Variants of a minibinder against a pyridoxamine 5'-phosphate oxidase family protein

The target is a pyridoxamine 5'-phosphate oxidase family protein from Chloroflexota.

Target sequence: MQTVGRIAVRDADGVYIVPLHYAFAEGAIFGHAAPGKKLRLMRLWPHVALQVDTIVSPTEWKSVLVQGAFRELTGEEEQVHARQVLVRAFEGNPLLVTAGHGHRTTLAEAIVFRIDPAEITGCAEGG

Starting binder, 93 residues: SAEKDLADAKLLLRLVKVIARSKKSPAEKKDNIKLLANHFLAHFESPRLAGAMAELRKVLNSGISAADYVKKTLKVVRKIIKILEKQVAEENQ

Modelled complex:
């Protein structure tokens, strides 16, 4: 059960890649983000990519790449729904959201968003 | 901090109200409220909230009607907000 991937977002002439806790539901990816560089870049350049993998060994792995559009969820019903999707997906692993910042991000600080897939591609090896 | 807990409690209050007025079934409303409220309870840090948090857990685990579930949940979350507002005011003096 995978709930962490790598989100790639445009950063001027380059690419910015960081971990993202996500949930796939109803044909879309749901995520949350604290204020910071990832959120600023996604608001500016909403075409993003999420990569998720399962790697057993160098010769046995599966990878999925989702390319799509970021959309911040500001409506009340959309926010409730997105938070419920994320809480359900993160059930049992709430500590995974505290890594790497040195400060606890409050639930209220985090915005919720979705990525609407335009293209989903897969690659695998092994067997 | 009490300020971060207060922001989270206010968000929880809003989310419970949205669930309460949704077109979901009574059973779905209870399940959705329980899921979100338990998640928020895991994030509150203020030791002043211990009693109110215990009260909220008791409501969330009760077998009462959906209408009473919503009403009592909102009541306890408002109590949590009032405790935190007092704490923030004291800390800003």
């Amino acid at each position: 059960m995978q709930t962490v991937g790598r989100i790639a977002v445009r950063d001027a002439d380059g690419v910015y890649i960081v971990p993202l806790h996500y949930a796939f539901a109803e044909g879309a990816i749901f995520g949350h983000a604290a204020p910071g560089k990832k959120l600023r870049l996604m608001r500016l350049w909403p075409h993003v990519a999420l990569q998720v993998d399962t790697i057993v060994s160098p010769t046995e792995w599966k990878s999925v790449l989702v390319q799509g559009a970021f959309r911040e969820l500001t409506g009340e019903e959309e926010q409730v729904h997105a938070r419920q999707v994320l809480v359900r997906a993160f059930e049992g692993n709430p500590l995974l959201v505290t890594a790497g910042h040195g400060h606890r991000t409050t639930l209220a600080e985090a915005i919720v968003f979705r990525i609407d897939p335009a293209e989903i591609t897969g690659c695998a090896e092994g067997g | 901090s009490a300020e971060k807990d207060l922001a989270d409690a206010k968000l929880l209050l809003r989310l419970v109200k949205v669930i309460a007025r949704s077109k979901k079934s009574p059973a779905e409303k209870k399940d959705n409220i329980k899921l979100l409220a338990n998640h928020f309870l895991a994030h509150f840090e203020s030791p002043r909230l211990a009693g109110a948090m215990a009260e909220l857990r008791k409501v969330l685990n009760s077998g009462i009607s959906a209408a009473d579930y919503v009403k009592k949940t909102l009541k306890v979350v408002r109590k949590i907000i009032k405790i935190l507002e007092k704490q923030v005011a004291e800390e800003n003096q």

Every structure and binding effect described here is predicted by computation, not measured.

For the binder carrying V18K, predicted association with the target is strongly disfavored relative to the starting design, which serves as the baseline. V18, on the binder's first helix, rests against E76, E77 and V80 of a target helix. Lysine might seem a good partner for the glutamates, but the mutant cannot be placed reliably on the target. A compact nonpolar fit probably matters more here than opposite charge.

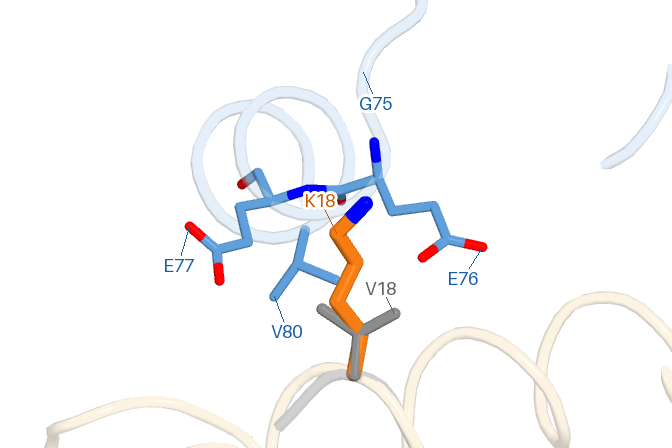
V18K laid onto the baseline's pose, with the old side chain gray, the new one orange and target residues, including E76, E77 and V80, blue. In every panel, a dashed line is a polar contact in that particular model; a bond that most other predictions lack is treated as absent in the text.

D8V with H43I on the binder: predicted binding is down against the baseline. On the first helix, D8 hydrogen-bonds to the backbone of target L107 and A108, while H43 on the second helix touches L107. Valine's side chain cannot make those bonds, a plausible cost, but the mutant's bound structure is uncertain and either change could be responsible.

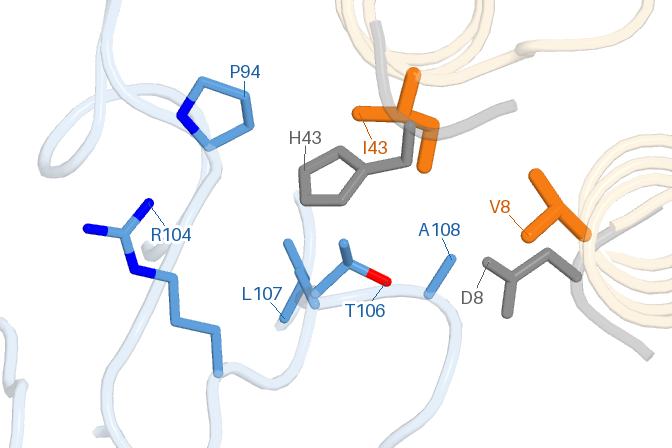
D8V and H43I beside target T106, L107 and A108.

Versus the baseline, the mutant with L35Q and L36N is predicted to bind about equally well. On the second helix, L35 lies against target V87 and R88, and L36 against target R83 and Q84. The new Q35 hydrogen-bonds to R88, while N36 only grazes Q84 and V87. Binder N32 also gains a hydrogen bond to R88, but binder V18 and I19 lose contact with target E77 and V80, respectively. Polar bonds appear to offset lost packing, and neither change is kept.

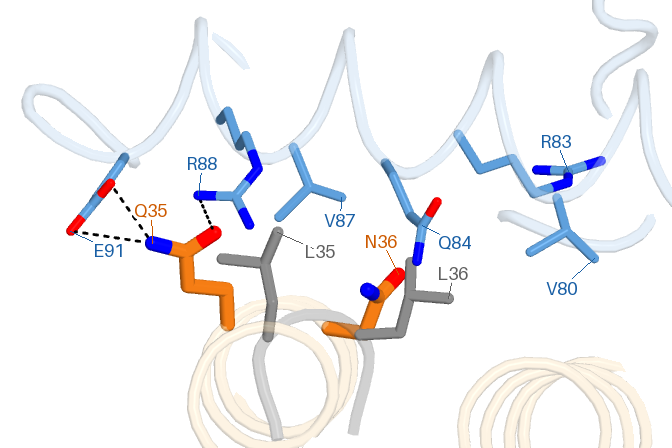
L35Q and L36N with target R83, Q84, V87 and R88.

F40I in the binder is expected to lower affinity sharply. F40, on the second helix, presses against target L107, and with isoleucine no dependable complex emerges. Both side chains are hydrophobic, so the reach and broad face of the ring are probably what count.

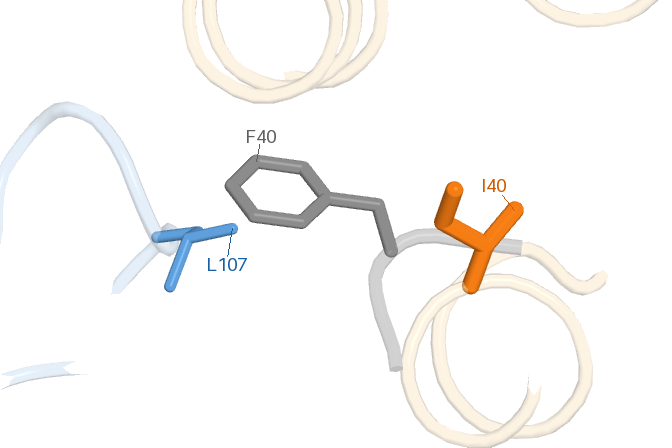
F40I next to target L107.

With V18N, modelled association is heavily disfavored relative to the baseline. Asparagine is close to valine in size but brings a polar amide to the spot against target E76, E77 and V80, and the binder's placement becomes uncertain. Taken with V18K, this suggests that the position needs nonpolar character and that small size is not enough.

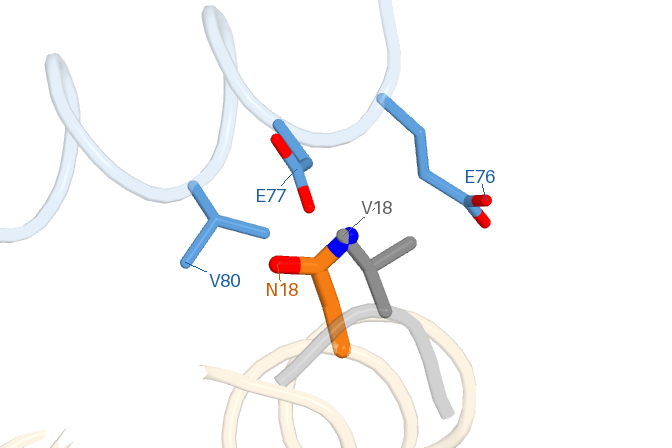
V18N among target E76, E77 and V80.

I19F with H43Q: computed binding is far below the baseline. Binder I19, on the first helix, touches target V80, and binder H43 touches target L107. The mutant has no trustworthy bound arrangement to compare. A ring at position 19 may crowd the target helix, though its effect cannot be separated from the loss of the histidine.

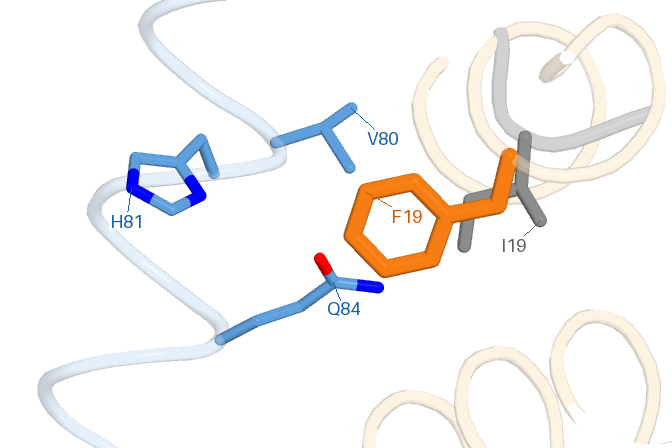
I19F laid onto the baseline's pose, near target V80, H81 and Q84.

Against the baseline, the mutant with I19L and L36Y is predicted to be much the weaker binder. Binder I19 meets target V80, and binder L36 meets R83 and Q84 further along the same target helix. Where the replacements sit is unresolved. Since the smaller asparagine is tolerated at 36 alongside L35Q, tyrosine's bulk is a reasonable suspect, but this pair does not isolate it.

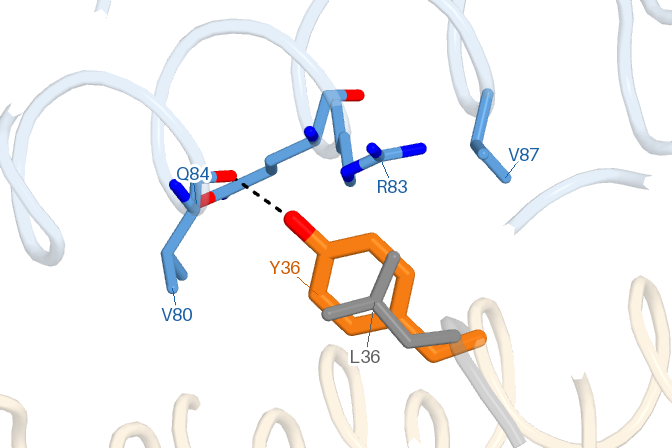
L36Y facing target V80, R83, Q84 and V87.

I19V is expected to lower affinity for the target. Valine keeps isoleucine's branching but is a carbon smaller, and the model no longer settles on a clear binding position. The binder may need the longer side chain to reach target V80.

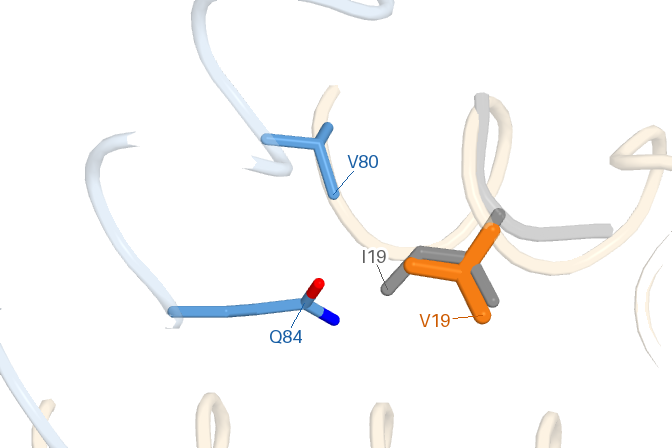
I19V beside target V80 and Q84.

For the binder carrying L15G and H39I, predicted association is strongly disfavored. In the baseline, first-helix L15 covers part of target V80, and second-helix H39 spans target V87 and L107. The mutant's contacts cannot be read with confidence. Glycine removes a side chain and tends to destabilize helices, while isoleucine lacks histidine's flat ring, so both changes may contribute.

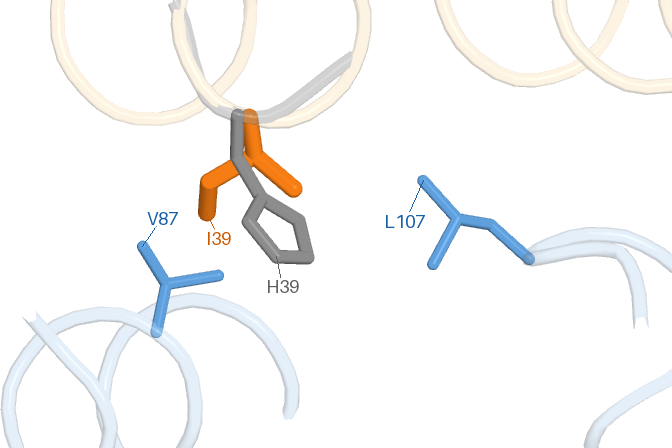
H39I laid onto the baseline's pose, with target V87 and L107.

D8W with R21T: predicted binding is steeply down. These changes lie toward opposite ends of the first helix, where D8 bonds to the target backbone at L107 and A108 and R21 forms a salt bridge with target E76. Tryptophan cannot stand in for a small carboxylate, and threonine is short and uncharged. Losing both polar anchors may explain why no convincing complex appears.

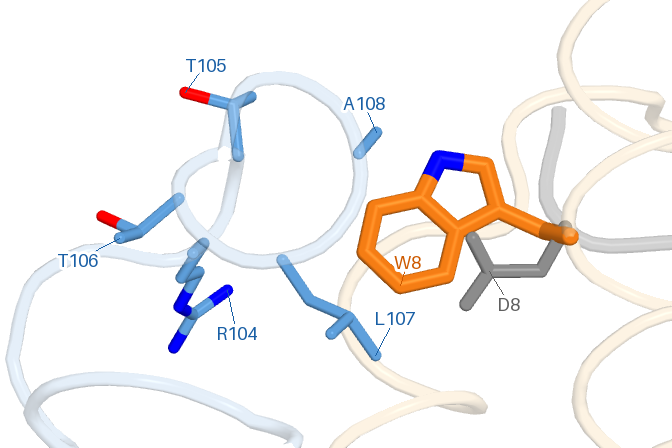
D8W near the target stretch from R104 to A108.

Versus the baseline, the mutant with D8N and L11H is modelled as a far weaker binder. Binder D8 and L11, about a helical turn apart, both engage target L107 and A108, and after the changes the docking is ambiguous. Asparagine keeps aspartate's shape without its charge, and histidine makes a nonpolar contact more polar. Either could disturb the fit.

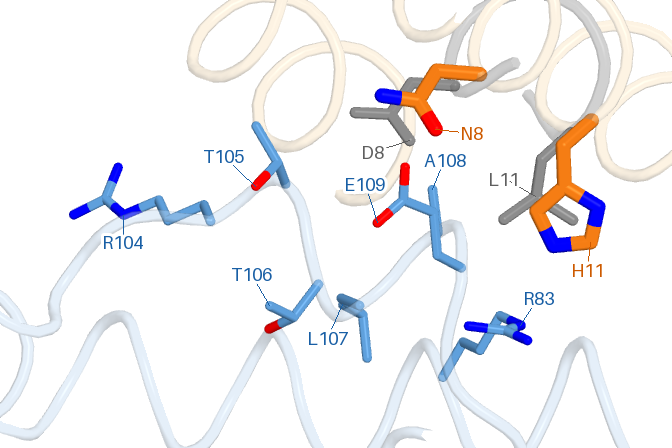
D8N and L11H with target R83, T106, L107 and A108.

L15I in the binder is expected to raise affinity greatly. Isoleucine sits against target V80, as leucine does, and the new contacts appear on the binder's second helix: N32 hydrogen-bonds to target R88, and L36 reaches target V87. Branching closer to the backbone may let both helices seat better along the target. This mutant becomes the baseline.

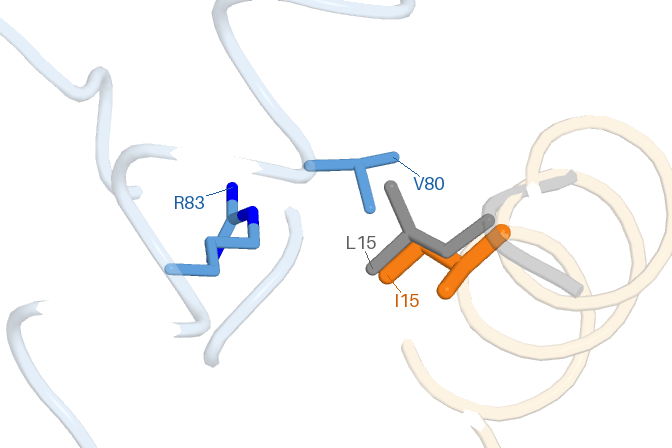
L15I beside target V80 and R83.

With V18H, computed association is strongly disfavored relative to the new baseline. Histidine still contacts target E76, E77 and V80, and binder R14 gains a salt bridge to E76. However, binder I19 parts from target V80, and binder L35 from target Q84. The larger, more polar ring seems to disturb neighboring packing, in keeping with a preference for a small nonpolar residue at 18.

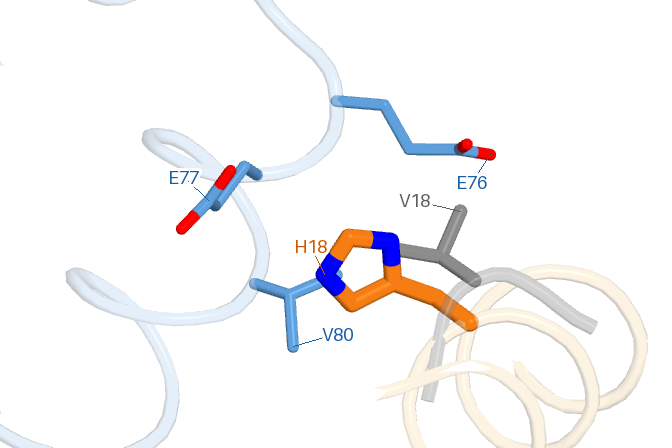
V18H against target E76, E77 and V80.

R14K with I19L: predicted binding is up on the baseline. On the first helix, R14 only brushes target E76, whereas K14 settles against it, and L19 retains isoleucine's contact with target V80. Closer packing near the glutamate or a better-shaped side chain at 19 could account for the gain. The result also adds to the suspicion of tyrosine in the earlier I19L and L36Y mutant, although the backgrounds differ. Both R14K and I19L join L15I in the baseline.

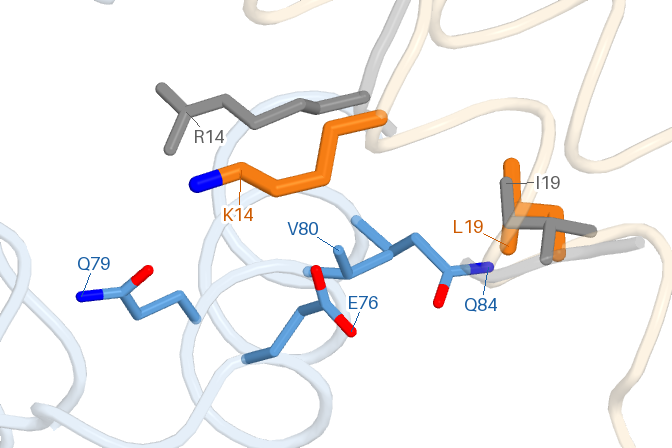
R14K and I19L with target E76, Q79, V80 and Q84.

Compared with this baseline, the mutant with L35F and H39E is predicted to bind far more weakly. Binder L35 leans on target V87 and R88, and binder H39 lies among target V87, V97 and L107. No reliable structure shows what replaces these contacts. A negative charge in that nonpolar patch is probably costly, and phenylalanine may be too bulky at 35.

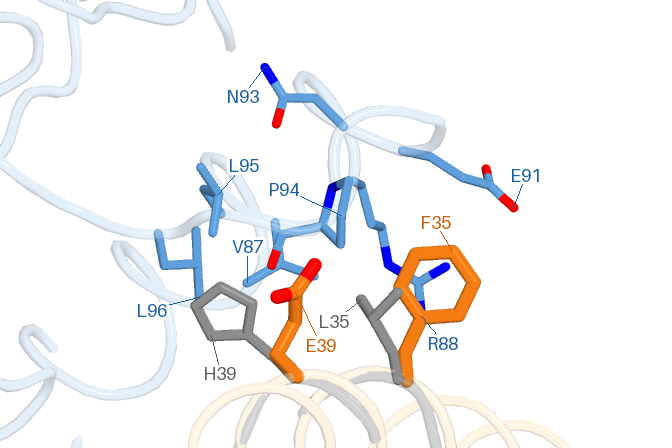
L35F and H39E near target V87, R88, E91 and P94.

L11I is expected to lower affinity substantially. Position 11 of the binder touches target A108 before and after, but binder D8 loses both its hydrogen bond and its packing with target T106. The altered branching may shift the first helix against this target loop. The same swap that helps at 15 thus hurts at 11, and in both cases the contacts that change belong to other residues.

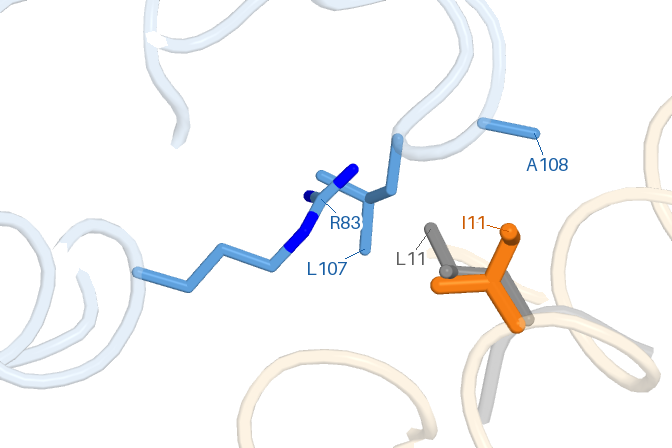
L11I beside target R83, L107 and A108.

For the binder carrying H39W and H43V, predicted association is disfavored relative to the baseline. Tryptophan keeps target V87 and L107, gives up V97 and reaches target H32 and R83. Valine at 43 retains only a glancing contact with L107. Binder L11 picks up target L107, but binder D8 loses its hydrogen bond to target T106. The added packing apparently does not repay these losses, and the baseline stands.

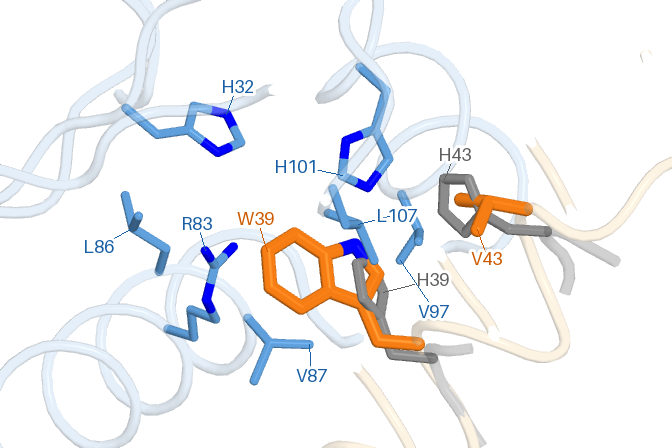
H39W and H43V among target H32, R83, V87, V97 and L107.

The best design overall carries R14K, L15I and I19L. It is predicted to bind far better than the start, with a confidently modelled interface.

Final sequence: SAEKDLADAKLLLKIVKVLARSKKSPAEKKDNIKLLANHFLAHFESPRLAGAMAELRKVLNSGISAADYVKKTLKVVRKIIKILEKQVAEENQ

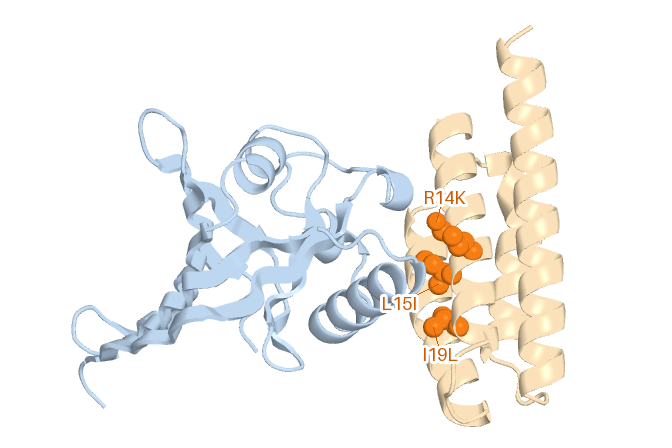
The final complex, with the target pale blue, the binder pale orange and the side chains changed by R14K, L15I and I19L as orange spheres.

The predictions favor a binder whose two helices cover the target helix from E76 to R88 and the segment from T106 to A108. Around target V80, they favor closely fitted aliphatic side chains: isoleucine at binder position 15, the only change shown to help by itself, valine at 18, and leucine or isoleucine at 19. Lysine, asparagine and histidine at 18 are all strongly disfavored despite the nearby glutamates, and valine at 19 also fares worse. Positive charge is better placed at binder K14 and R21, which meet target E76.

Around target L107, the predictions favor keeping binder D8 for its hydrogen bonds, L11 beside it, and the rings of H39, F40 and H43. Isoleucine is a poor substitute at 11 or 40, while the evidence for 8, 21, 39 and 43 comes only from paired changes. Near target Q84 and R88, where binder N32 supplies hydrogen bonds, there is more latitude: positions 35 and 36 accept leucines or a glutamine and asparagine pair. Large aromatic residues at those two positions appear only in mutants predicted to bind much more weakly and are best avoided, though neither is tested alone.